Engineer: The surface this nanobody covers is a patch of strands on a BrnT family toxin from a Candidatus Woesearchaeota archaeon, with helices and loops around it.

The target sequence is: MKFDIIRIDPLTERKIYEKHNILTKEIILVLKENRPIFKKVGGDQIIAIGLYNRYITIFFRYNPKKKQATITTAYPSDKKQIKYYKKIRM

The starting binder is: QVQLVESGGGLVQAGDSLRLSCAASGRTFNIIRMGWFRQAPGKERERVASIDILSESTDYADSVKGRFTISRDNAKRTLYLQMNTLKPEDTAVYYCAAKKPYEDWYWGQGTQVTVSS

Structure prediction before any mutation:
């Protein structure tokens, strides 16, 4: 998956940081690098899971014409999600 | 916020099948897990089945394993519960539920399932 634009609303960015100590830099690195897994989950919504210091799960809306991701949330991945990642990537 | 509307409940005989549906609408972003819960009179609400949206891993209560199947249609944003070989003990209000990160479950209004002998 290719990304020309990655956007995050300032309130969403602050909420993710305050709740989980996840920086937007970590989100961008997971999406662009480190072999993330992507899954479409209805409409323009996509889930990604990947590893940067820790496994994080990222929800975003994707516009394929602009190659634009709009981040809606991110959080530390749970055990089932990590197991899913390892099954596919390892 | 997210709205969940169940349908497909009713009165059936033991041994019958029913299929419950749950339509999700409104703010449907960030749903990580969906499930069916049930509550019989005088009992606490219990998990019947759940599905993880990323991994598609499913979990079932022991009392329904092999008889009930949870599934989801991503395109329609609809959750299903196929209930086979129904027993009077399955009589309850069935609730569709959705989980978002760091929030409590969101609930539908419920649909009654009544299984007579």

What does that surface offer?

Analyst: The target's strands display hydrophobic V41, I47, I49, F59 and Y75, along with polar Q45, T72 and T73. Its charged residues here include K39, D78 and K80. The binder sets CDR1 against T72 and F59, CDR2 against K39, I47 and Y84, and CDR3 against H20 and Y75. All structures and shifts in binding come from computation, with nothing measured. Numbering is sequential along each chain and follows no antibody scheme.

Engineer: With the starting binder as our template, what comes of S55→G and E56→F in CDR2, plus Y102→F in CDR3?

Analyst: Predicted affinity falls sharply. In the template, S55 rests on target Y84, E56 forms a salt bridge with target K39, and Y102 lies against target K15, K19 and H20. The variant has no reliable placement. Losing the salt bridge may matter, but the three changes cannot be separated.

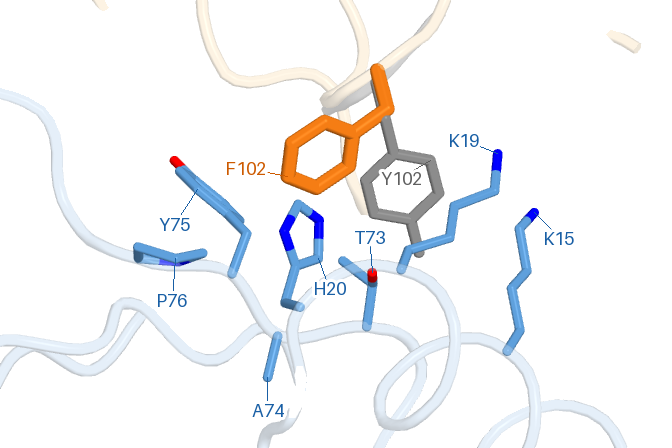
Y102→F is laid onto the template's pose near target K15, K19 and H20, with the old side chain gray, the new one orange and target residues blue. In every panel, a dashed line is a polar contact in that particular model; the text counts only contacts that most of the models share.

Engineer: What about F29→L and N30→D in CDR1, with D59→W in CDR2?

Analyst: Computed binding goes far down. Binder F29 and D59 only graze target Q45 and K80, respectively, whereas N30 hydrogen-bonds to target T72 and sits against T73. That makes N30 a plausible suspect, although this combination yields no dependable structure and isolates nothing.

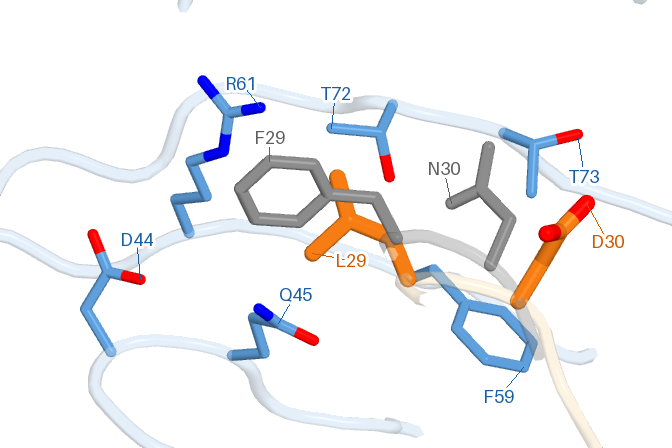
N30→D and F29→L are shown with target Q45, F59, T72 and T73.

Engineer: And I31→V, in CDR1?

Analyst: Predicted affinity is much lower. Binder I31 only brushes target F59, yet removing one methyl group leaves the binding position uncertain. The contacts do not explain this result.

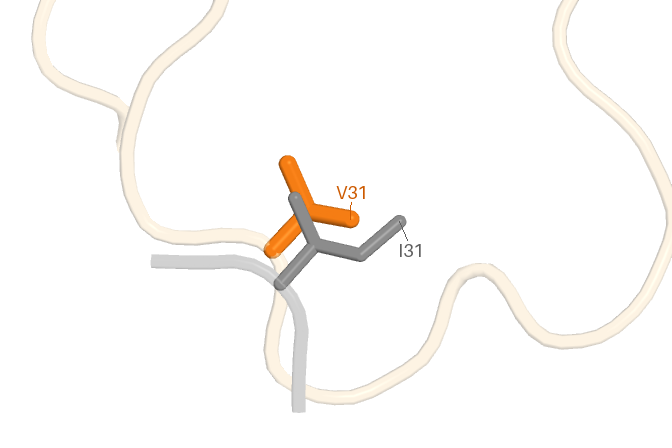
I31→V is shown with no target residue near enough to draw.

Engineer: How does F29→I fare in the same loop?

Analyst: Predicted affinity rises, and this variant becomes the template. Where phenylalanine hardly reaches target Q45, isoleucine nestles against both Q45 and T72. Its compact, branched shape probably fits there better than a flat ring.

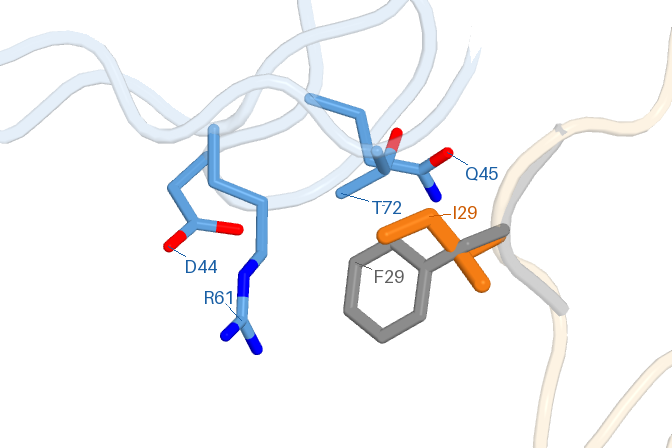
F29→I is shown beside target D44, Q45, R61 and T72.

Engineer: What does I32→K in CDR1 do?

Analyst: It sends computed binding steeply down. Binder I32 lies against the rings of target F59 and Y75, and the lysine variant cannot be placed with confidence. A positive charge may be hard to accommodate in this template, where the binder's own R33 is next door.

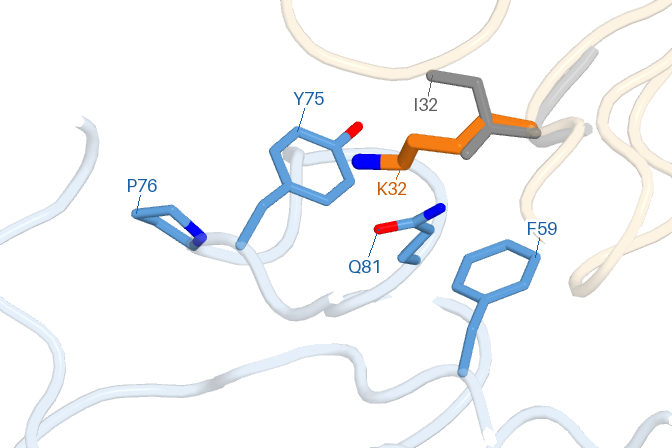
I32→K is overlaid on the template's pose near target F59, Y75, P76 and Q81.

Engineer: What happens with N30→D alone?

Analyst: Predicted affinity falls a long way. Here binder N30 hydrogen-bonds to target T72, bonds through its backbone to Q45, and contacts F59 and T73. No trustworthy pose emerges with aspartate. It has nearly the same shape, so the likely trouble is its charge or its lack of a side-chain hydrogen-bond donor.

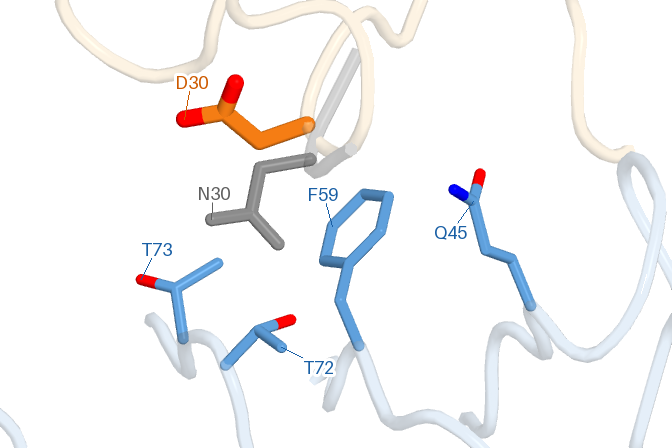
N30→D is shown among target Q45, F59, T72 and T73.

Engineer: And I32→V?

Analyst: Computed binding is about level, so the template keeps isoleucine. Valine retains the contacts with target F59 and Y75, while binder D52 gains a hydrogen bond to target Q81. The smaller hydrophobic side chain appears sufficient for those rings.

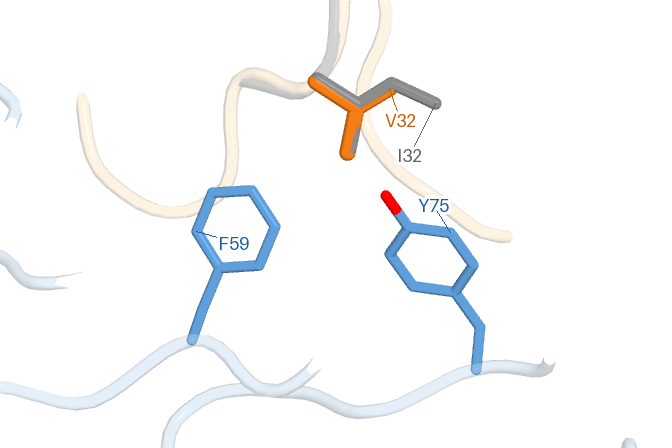
I32→V is shown with target F59 and Y75.

Engineer: Over in CDR2, what does L54→E give?

Analyst: A much lower predicted affinity. Binder L54 sits among target K39, I47, I49, Q81 and Y84, with a backbone hydrogen bond to K39. The variant's placement is unresolved, but burying a carboxylate beside two isoleucines would probably be costly, even with a lysine nearby.

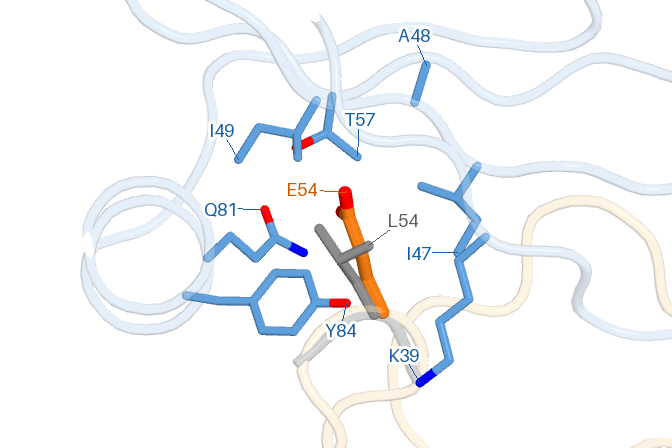
L54→E is overlaid on the template's pose among target K39, I47, I49, Q81 and Y84.

Engineer: What about D59→K, also in CDR2?

Analyst: Computed binding goes up, and the change joins the template. The contacts offer no clear reason. Aspartate skims target K80, while the new lysine puts a like charge near it, as binder R33 now does too. R33 also loses its salt bridge to target D78, and binder E56 its packing against target K39. Binder D52 does escape the like charge of D78, which may compensate in part.

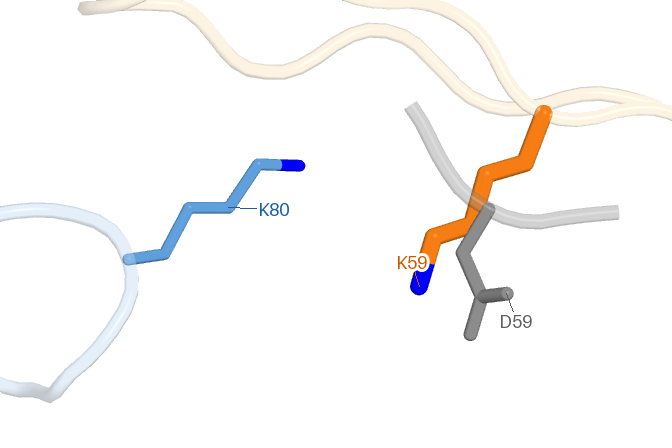
D59→K is shown with target K80.

Engineer: How does I32→K behave on this template?

Analyst: Predicted affinity is essentially unchanged, and the template stays. Isoleucine here contacts target F59, while lysine reaches both F59 and Y75, presumably using its hydrocarbon stem. Among other shifts, binder R33 regains its bridge to target D78, and binder T28 loses a backbone hydrogen bond to target Q45. The same change is very damaging with binder D59, so its effect depends on the surrounding sequence.

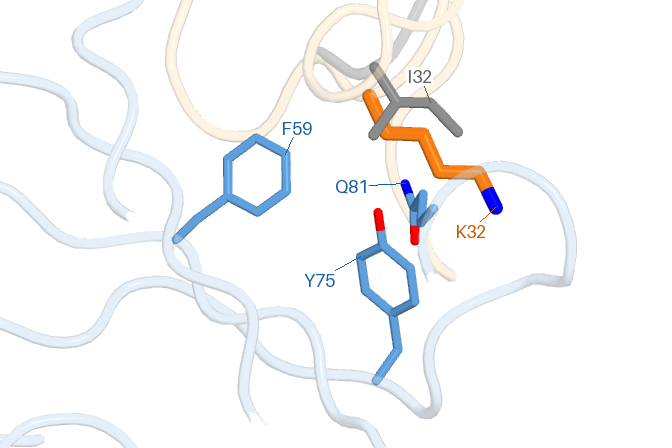
I32→K is shown near target F59, Y75 and Q81.

Engineer: What follows from N30→G, L54→F and E56→F together?

Analyst: Predicted affinity falls heavily, with no convincing bound structure. The changes remove the amide that bonds to target T72, enlarge the side chain against target I47 and Y84, and take away the acid paired with target K39. Any of these could contribute.

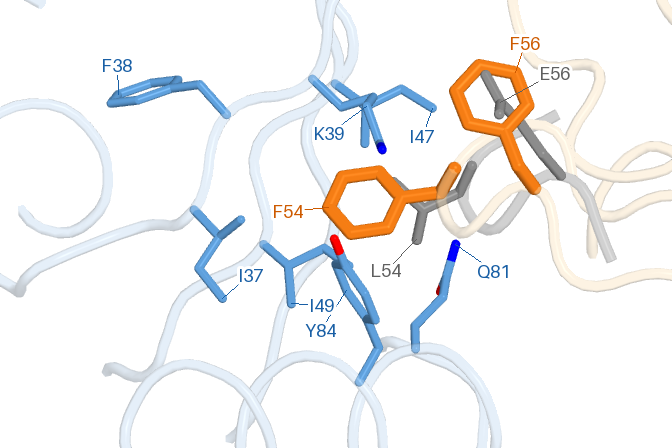
L54→F and E56→F are shown with target K39, I47, I49, Q81 and Y84.

Engineer: And D52→Q in CDR2?

Analyst: Computed binding goes down. The template's aspartate rests against target K80, whereas glutamine makes only glancing contact. Either the lost negative charge or the extra length could be responsible.

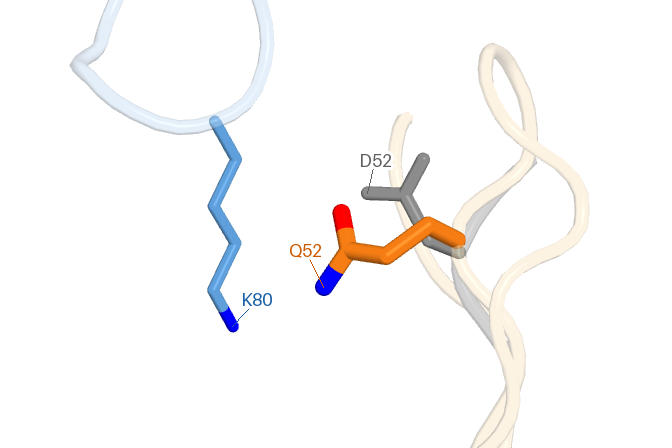
D52→Q is shown beside target K80.

Engineer: What does L54→S do?

Analyst: Predicted affinity is far lower. Leucine in this template fits among target K39, I47, Q81 and Y84, and the serine variant has no well-defined position. Serine is probably too small and polar for that space. Together with the glutamate result, this suggests a need for hydrophobic bulk.

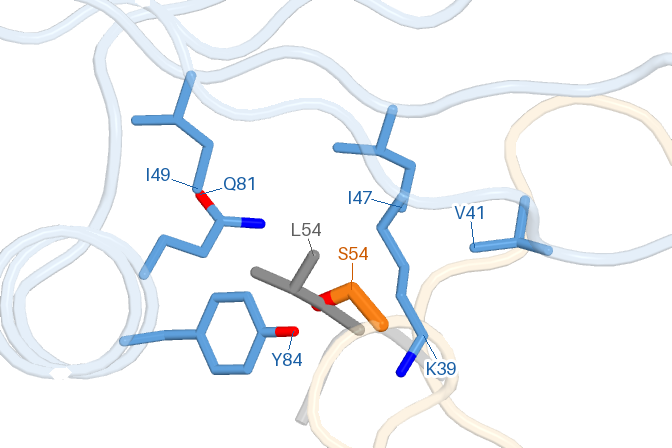
L54→S is overlaid on the template's pose near target K39, I47, Q81 and Y84.

Engineer: How about N30→D, S55→Q and Y102→D, one in each CDR?

Analyst: Computed binding goes down by a wide margin. The template has N30 bonded to target T72, S55 against target Y84, and Y102 against target H20 and Y75; the variant's contacts cannot be assigned reliably. Since N30→D alone is severely harmful in an earlier template, this says little about the other two changes.

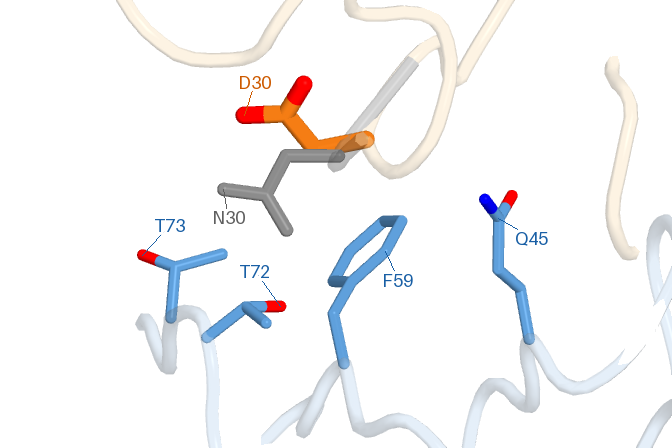
N30→D is shown with target Q45, F59, T72 and T73.

Engineer: What is the result of D52→N?

Analyst: Predicted affinity holds roughly steady, and aspartate stays in the template. Asparagine gives up the contact with target K80 and finds no lasting replacement. Neither that contact nor the charge seems essential, which points to length as glutamine's problem.

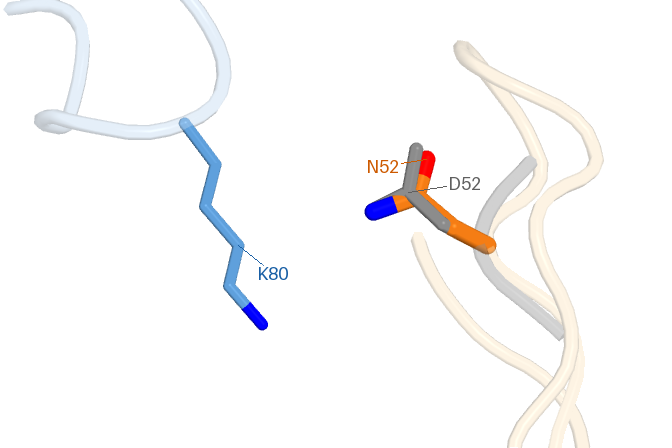
D52→N is shown near target K80.

Engineer: What about I32→K and R33→E in CDR1, with K59→D in CDR2?

Analyst: Predicted affinity is higher, and all three enter the template. Binder position 32 trades target F59 for contact with Y75 and a salt bridge to D78. Binder R33 and K59 both put positive charge near target K80; now E33 just brushes it and D59 has no persistent contact. Binder D52 bonds to target Q81, though it nears D78 again, I53 gains target I47, and L54 loses its packing against target K39.

This variant differs from the first I32→K variant only by R33→E, so glutamate clearly helps the prediction when K32 is present. A better balance of charge opposite target D78 and K80 is a reasonable explanation.

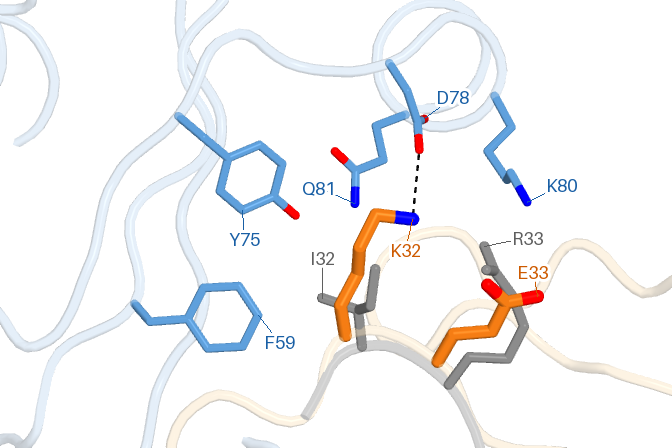
I32→K and R33→E are shown with target F59, Y75, D78, K80 and Q81.

Engineer: And E33→K?

Analyst: Predicted affinity falls. Glutamate's light touch on target K80 gives way to no stable contact. Binder K32 gains target F59 but loses its bridge to D78, and binder Y102 exchanges target Y75 for K19. As with arginine, a positive residue at 33 seems an awkward neighbour for K32, at least when the binder carries D59.

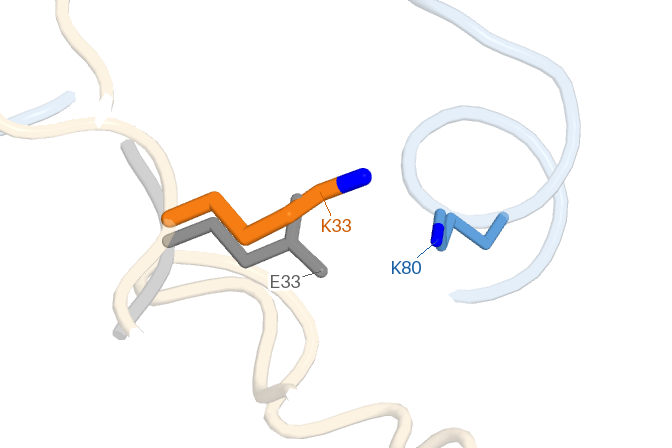
E33→K is shown beside target K80.

Engineer: What does N30→L give?

Analyst: Computed binding goes sharply down. Leucine lies against target F59 and T72, but the hydrogen bonds to Q45 and T72 are gone, as is the bond from binder framework R77 to the backbone of target G42. Hydrophobic contact apparently cannot replace asparagine's polar bonding.

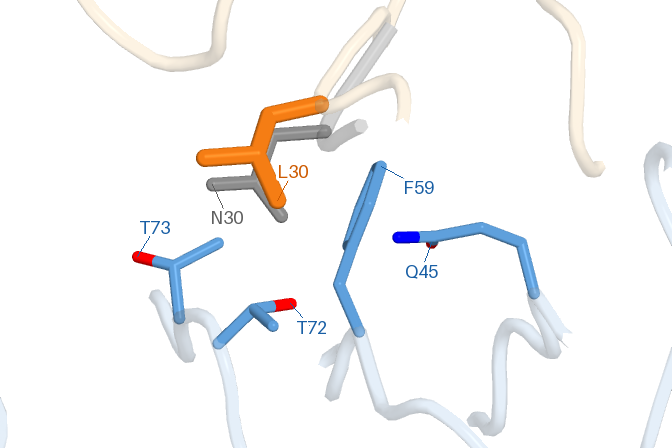
N30→L is shown among target Q45, F59, T72 and T73.

Engineer: Which design comes out best overall?

Analyst: The one carrying F29→I, I32→K and R33→E, with position 59 back at its original aspartate. Its predicted affinity is far higher than the starting binder's, and its interface is modelled with confidence.

Its sequence is: QVQLVESGGGLVQAGDSLRLSCAASGRTINIKEMGWFRQAPGKERERVASIDILSESTDYADSVKGRFTISRDNAKRTLYLQMNTLKPEDTAVYYCAAKKPYEDWYWGQGTQVTVSS

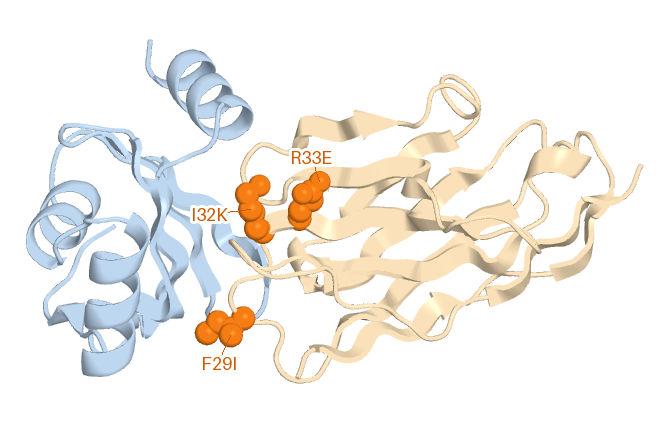
The final complex shows the target in pale blue and the binder in pale orange, with F29→I, I32→K and R33→E as orange spheres.

Engineer: So what does this target want from a binder?

Analyst: The predictions favor two anchors: asparagine at binder position 30, hydrogen-bonding with target Q45 and T72, and leucine at 54, set among target I47, I49, Q81 and Y84. They prefer isoleucine to phenylalanine at 29 and to valine at 31, and a short aspartate or asparagine at 52. Position 32 can meet the target's aromatic rings with a small hydrophobic side chain, but the best combination has lysine there, reaching target D78, with glutamate at 33.

Binder I53 against target V41 and I47, E56 paired with target K39, and Y102 against target H20 and Y75 also support the modelled interface, though none is changed alone. The predictions argue against an acid or leucine at 30, an acidic or small polar residue at 54, glutamine at 52, and positive charges at both 32 and 33 alongside D59.